Student: The target is single-stranded DNA-binding protein: MNKVILIGRLCRDPDLKNTTTGKAVATFNLAVDRRFKNKDGQKEADFVPIVVWGKQAEFAGQYLSKGSQIGVSGRLQVRSYDAQDGQRRYVTEVVADEINFISTKPKEGAKRSQQVPDEPMGLDADFHLMANDDDIPF

The starting nanobody, numbered sequentially along its chain, is: EVQLVESGGGLVQPGRSLTLSCAASGFTVDDDLVGWYRQAPGKQRELVAAIFDDYIYYADSVKGRFTISRDNAKNSIYLQMNSLRPEDTALYYCARILSSPLHGEGVWGQGTQVTVSS

Computed backbone of the complex, before any changes:
């Protein structure tokens, strides 16, 4: 059994790209609060790399942005690659199975970007994502 | 074009302090996950400290001795290194931290050498 469940905020807008075979992939770092403040009042966090494939990647690219608070359910993956300098490197990341929108970090003034879209763009047929504010179960 | 330029490295005695600076261009340090990595000879590159918004990370080996900070007006990040030890000897890189090599390895500076001689 390999299962990871995280709640955190996106450190930037998702990087959305298609592979050479045309499959969508989105990546971002998730700031996961350690629930401690240091003596200077700073929030300690883990910055967890998240990888999302397929239609969920397209959803992430369309609806998530820097500061979005999400729940991620997925699996831990450790993989290696050969870097440009010839060094083998290891990456630990979470491959998301499910993304649940929780909130968007507020901006000054009323902006539409702080909410989950009310109408999923075909995602309810292929993904079981939160549809609107009334359905966010946390 | 994204560029990162590190400075402030040098040779110091154990127990002394050093401040590293990193000037960024092509992106805003306040809008991204940024931080410092280091690589000692024969070792893998490790994340030393990182900052995003009001969240921070420090590696256990430097917690309590190193402090990361930002100056958004100068679009720069800093690493204050106190109580330096010989094991802190490394090439220090400022970085815009990307989550996956699928989108590149991230953007790194040239590095600045810190040597702590016993």
């Amino acid at each position: 059994m390999n299962k990871v469940i995280l709640i955190g905020r996106l450190c930037r807008d998702p990087d959305l790209k298609n592979t050479t075979t045309g499959k969508a992939v989105a990546t971002f770092n998730l700031a996961v609060d350690r629930r401690f403040k240091n003596k200077d009042g700073q929030k300690e966090a883990d910055f967890v790399p998240i990888v999302v494939w397929g239609k969920q990647a397209e959803f992430a690219g369309q609806y998530l942005s820097k500061g979005s608070q999400i729940g991620v359910s997925g699996r831990l993956q450790v993989r290696s690659y050969d870097a440009q300098d010839g060094q083998r490197r290891y990456v630990t990341e979470v491959v998301a199975d499910e993304i649940n929108f929780i909130s968007t970090k507020p901006k000054e003034g009323a902006k539409r970007s702080q909410q989950v879209p009310d109408e999923p763009m075909g995602l309810d047929a292929d993904f079981h994502l939160m549809a609107n504010d009334d359905d966010i179960p946390f | 074009e994204v560029q990162l330029v590190e400075s402030g490295g040098g040779l110091v005695q154990p127990g002394r302090s050093l401040t590293l600076s990193c000037a960024a261009s092509g992106f805003t340090v306040d809008d991204d996950l940024v931080g410092w990595y280091r690589q000692a000879p024969g070792k893998q590159r490790e994340l030393v400290a990182a900052i995003f918004d009001d969240y921070i990370y420090y590696a256990d080996s430097v917690k309590g001795r190193f402090t990361i900070s930002r100056d958004n007006a100068k679009n720069s990040i800093y690493l204050q290194m106190n109580s330096l030890r010989p094991e802190d000897t490394a090439l220090y890189y400022c970085a815009r931290i990307l989550s996956s090599p699928l989108h590149g390895e991230g953007v790194w500076g040239q590095g600045t050498q810190v040597t702590v001689s016993s």

Tutor: All structures and binding changes here are computational predictions, not measurements.

Student: The first round is F52W in CDR2, where Phe52 touches the target's Leu10, Cys11, Phe47 and Lys66. What happens?

Tutor: It is predicted to strengthen binding and becomes the template, our running best. Trp52 leaves Lys66 but adds target Arg9, Ala31 and Gly67, plus a hydrogen bond to Cys11's backbone. The broader ring and its NH may suit this patch.

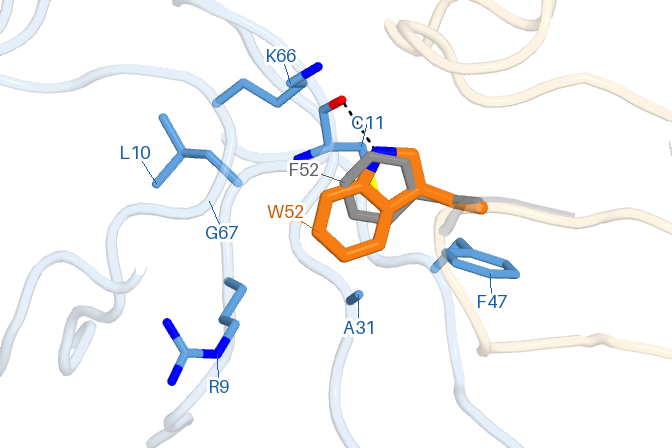
F52W, with the old side chain gray, the new one orange and target residues, including Cys11 and Phe47, blue. Each close-up shows one of several predicted models, with close polar atoms joined by dashes; the discussion ignores those that don't recur across predictions.

Student: In CDR3, His103 hydrogen-bonds to target Thr27 and Asp15's backbone, and touches Lys17. What about H103G?

Tutor: Predicted binding hardly changes, so the template stays. Glycine's backbone bonds to target Lys17, and new contacts elsewhere may offset the lost ring.

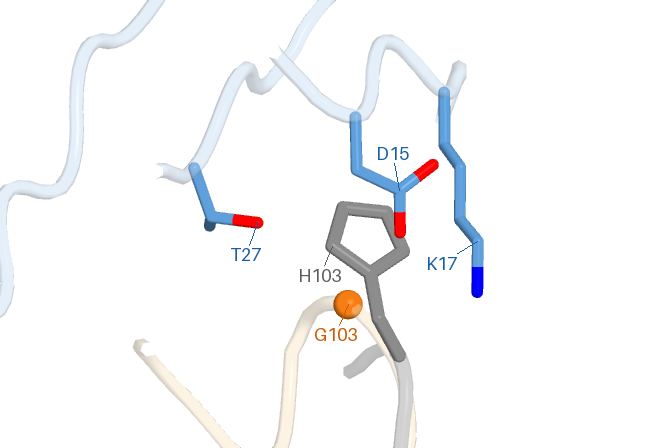
H103G beside target Asp15, Lys17 and Thr27.

Student: And W52L, replacing the ring that spans target Arg9, Cys11 and Phe47?

Tutor: That gives a poorer predicted binder, so Trp52 remains. Leucine touches only target Cys11 and Phe47, without the hydrogen bond. Its branched shape may fit less well here.

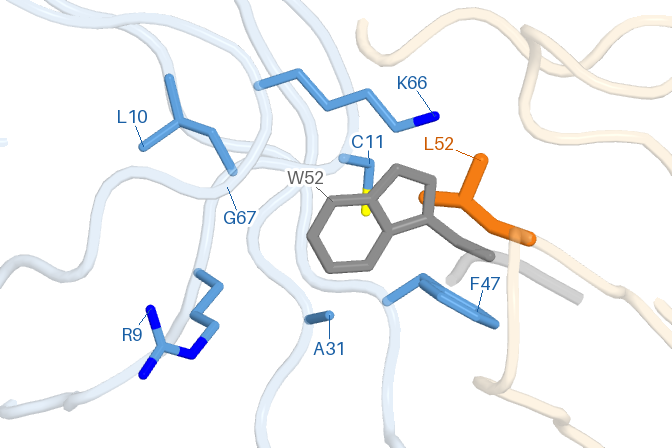
W52L near target Arg9, Cys11 and Phe47.

Student: Next, I56D comes with S99T. Ile56 rests against target Gln42 and Glu44, and Ser99 against Asn29 and Pro49.

Tutor: Together they are predicted to weaken binding, and both are dropped. Asp56 keeps the backbone bonds to target Lys43 and Ala45 but trades its packing for a hydrogen bond to Asn38. Thr99 adds target Thr27 and Phe28. Placing an acid near Glu44 could be the cost, though neither mutation is tested alone.

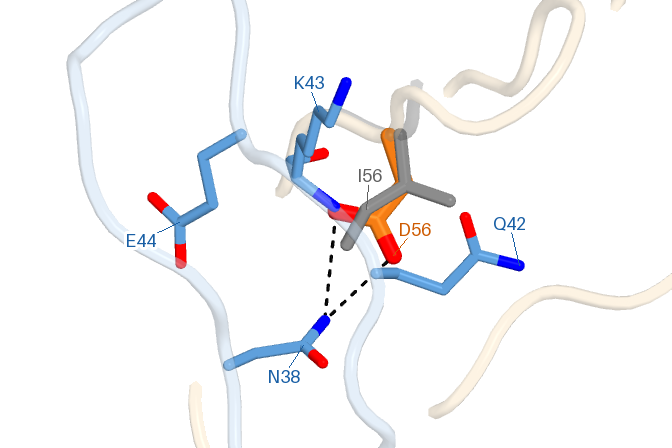
I56D among target Asn38, Gln42, Lys43 and Glu44.

Student: Asp54 forms a salt bridge with target Lys43. How does D54G fare?

Tutor: Modelled binding is about level, and the template is unchanged. Glycine only grazes Lys43, suggesting the bridge is worth little, as is common for charge pairs exposed to water.

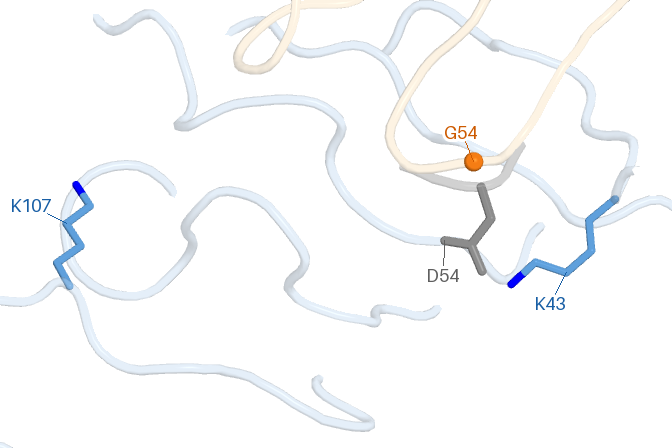
D54G with target Lys43 and Lys107.

Student: In CDR1, Asp32 pairs with target Arg12. What does D32Y do?

Tutor: It makes little predicted difference and is not kept. Tyrosine lies against Arg12, perhaps replacing the salt bridge with a comparable attraction between ring and cation.

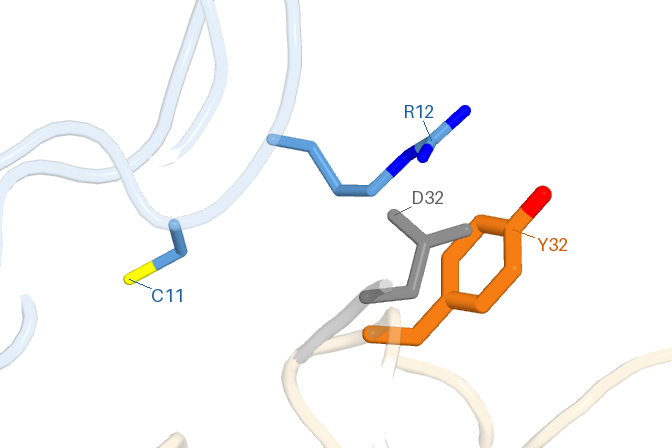
D32Y next to target Cys11 and Arg12.

Student: What about I97H in CDR3, where Ile97 just brushes target Asn29?

Tutor: The prediction is much the same, so Ile97 stays. Histidine hydrogen-bonds to target Arg12, but the binder's His103 loses its hold on target Asp15, possibly cancelling the gain.

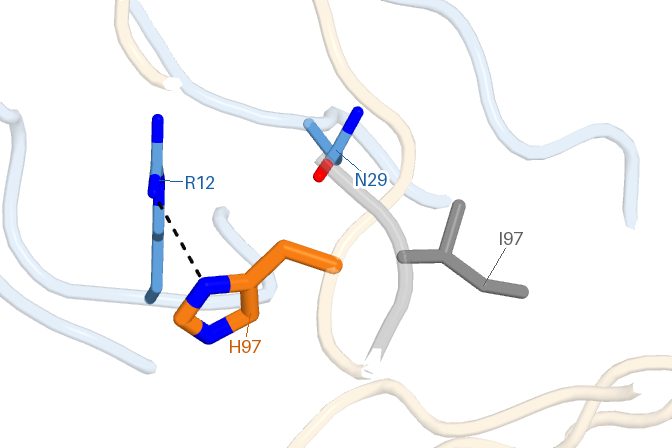
I97H with target Arg12 and Asn29.

Student: Leu33 in CDR1 sits against target Cys11, Asn29 and Phe47. How does L33M compare?

Tutor: It is a far poorer predicted binder and is discarded. Methionine touches the same residues, so its own contacts don't explain the drop. Some contacts slip in CDR2 and CDR3, hinting that the longer, more flexible side chain shifts how the nanobody sits.

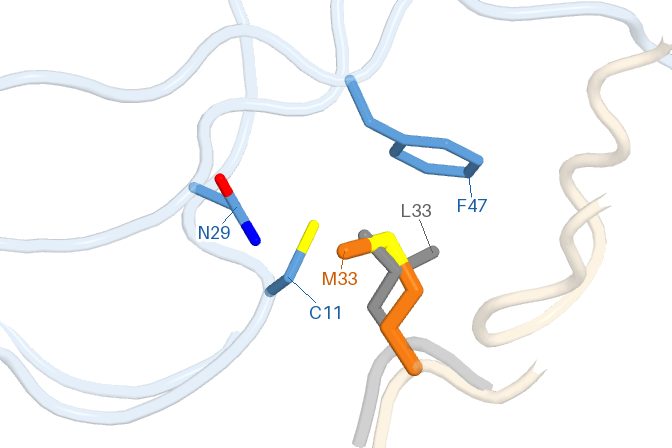
L33M against target Cys11, Asn29 and Phe47.

Student: And S99N, at the serine beside target Asn29 and Pro49?

Tutor: Expected binding stays about where it was, as does the template. Asparagine hydrogen-bonds to target Asp15, Asn29 and the backbone of Thr27. Such bonds may only repay the cost of shedding water.

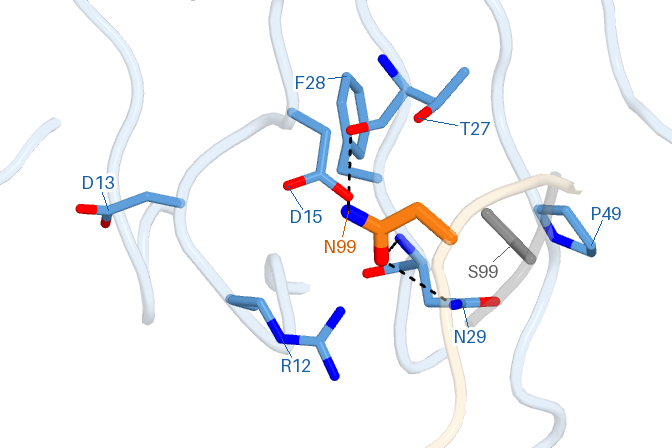
S99N near target Asp15, Thr27, Phe28 and Asn29.

Student: Pro101 in CDR3 touches target Tyr81. What follows from P101Y?

Tutor: A better predicted binder, which becomes the template. Tyr101 lies on a different patch, the target's Val25, Thr27, Val51 and Trp53. Covering this largely nonpolar strand surface with a ring probably outweighs the contacts that neighboring binder residues lose.

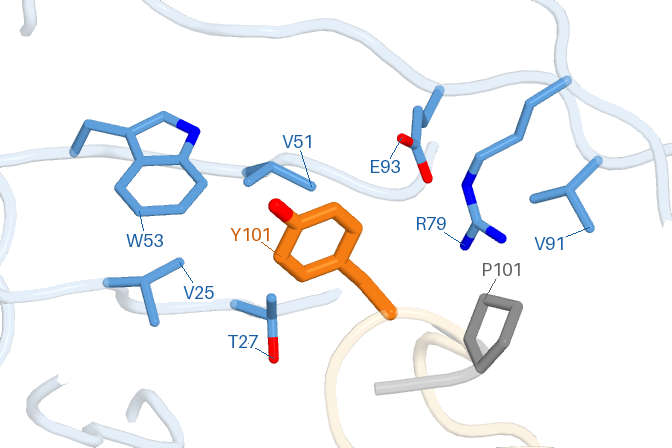
P101Y with target Val25, Thr27, Val51 and Trp53.

Student: D54G returns on this template, where Asp54 has both a salt bridge and a backbone hydrogen bond with target Lys43. What is the result?

Tutor: Predicted binding is again essentially unmoved, and Asp54 stays. Glycine loses both interactions, so they appear dispensable.

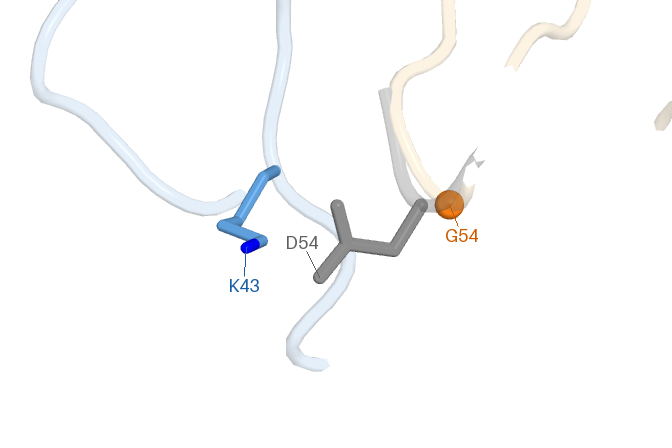
D54G beside target Lys43.

Student: Ser99 now touches only target Thr27. What about S99P?

Tutor: This mutation is predicted to strengthen binding and joins the template. Proline keeps Thr27 and adds target Phe28, Asn29 and Pro49. Its compact ring probably fits snugly and may also steady CDR3.

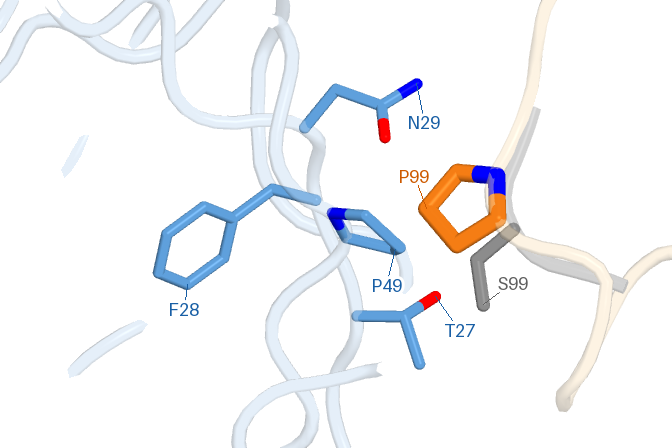
S99P among target Thr27, Phe28, Asn29 and Pro49.

Student: Now D32E with Y55R. Asp32 pairs with target Arg12, while Tyr55 in CDR2 contacts target Asp33, Lys43, Ala45 and Phe47.

Tutor: The pair yields a better predicted binder, and both carry forward. Glu32 keeps the Arg12 bridge. Arg55 forms a salt bridge with target Asp33 and retains the other packing, despite lying near the target's positive Arg9 and Lys43. The new bridge is a plausible cause, but the credit can't be separated.

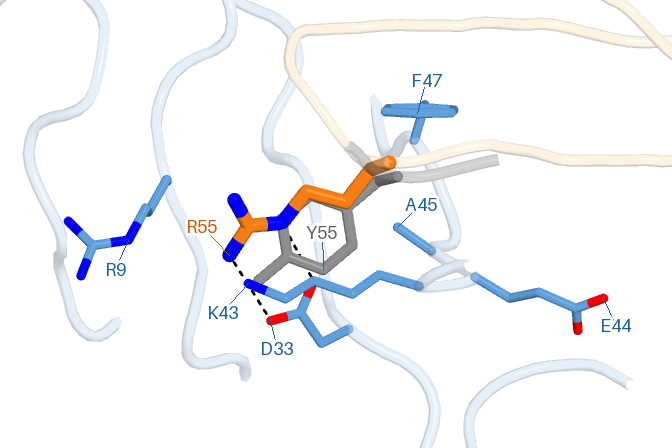
Y55R near target Arg9, Asp33, Lys43 and Phe47.

Student: Trp52 still covers the patch around target Cys11 and bonds to its backbone. What does W52S do?

Tutor: Computed binding is roughly unchanged, and Trp52 stays. Serine touches only target Cys11 and Phe47, just as leucine did, so contacts don't explain their different outcomes. Perhaps the newer template depends less on this site, or a small side chain is easier to accommodate than a branched one.

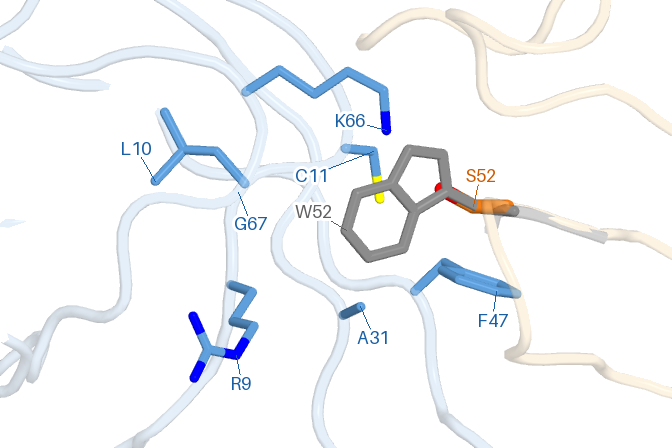
W52S with target Arg9, Cys11 and Phe47.

Student: How about D54Y with Y57I? Asp54 pairs with target Lys43, and Tyr57 leans on target Phe47.

Tutor: They leave predicted binding similar, and neither is adopted. Tyr54 rests against Lys43 without a salt bridge, while Ile57 keeps Phe47 and reaches target Arg34. The binder's Arg55 loses Phe47, so gains and losses may balance.

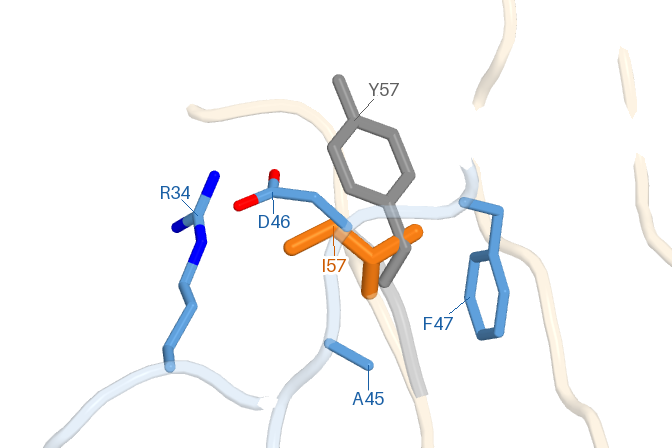
Y57I beside target Arg34 and Phe47.

Student: And P99R, at the proline nestled among target Thr27, Phe28, Asn29 and Pro49?

Tutor: It is predicted to weaken binding greatly, so Pro99 remains. Arginine keeps only Thr27 and approaches target Arg79. Lost packing, charge repulsion and a looser loop could all contribute.

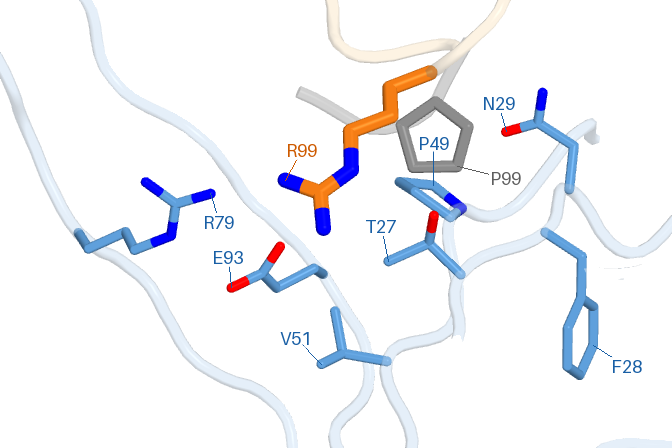
P99R near target Thr27, Asn29, Pro49 and Arg79.

Student: Which design is best overall?

Tutor: The one carrying D32E, F52W, Y55R, S99P and P101Y, a far better predicted binder than the start, with a confidently modelled interface: EVQLVESGGGLVQPGRSLTLSCAASGFTVDDELVGWYRQAPGKQRELVAAIWDDRIYYADSVKGRFTISRDNAKNSIYLQMNSLRPEDTALYYCARILPSYLHGEGVWGQGTQVTVSS

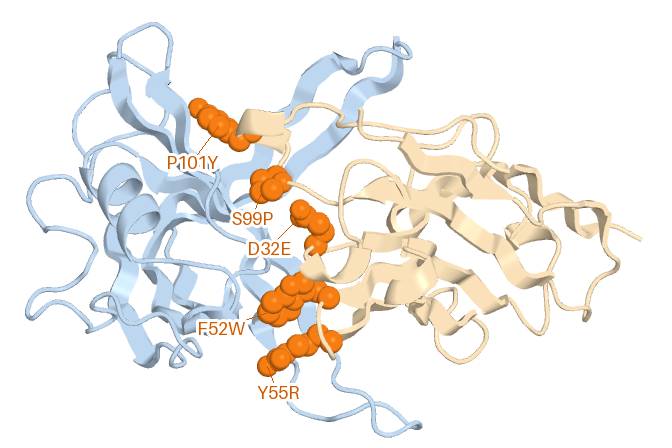
The final complex, with the target pale blue, the binder pale orange and side chains that differ from the start as orange spheres.

Student: So what does this target want from a binder?

Tutor: The predictions favor close packing on its strands. In CDR3, that means compact proline at 99 against target Thr27 to Asn29, and aromatic tyrosine at 101 over Val51 and Trp53. Around target Cys11 and Phe47, they favor leucine at binder position 33 and tryptophan at 52, although serine is tolerated there in the later template.

They also favor Glu32 and Arg55 as a pair, facing target Arg12 and Asp33, and probably a nonpolar side chain at 56, whose backbone bonds to target Lys43 and Ala45. Binder positions 54, 97 and 103 tolerate the changes tried, and extra hydrogen bonds alone bring no clear predicted gain.

Above all, the predictions argue against methionine at 33 and arginine at 99, and less strongly against leucine at 52 and the combination of I56D with S99T.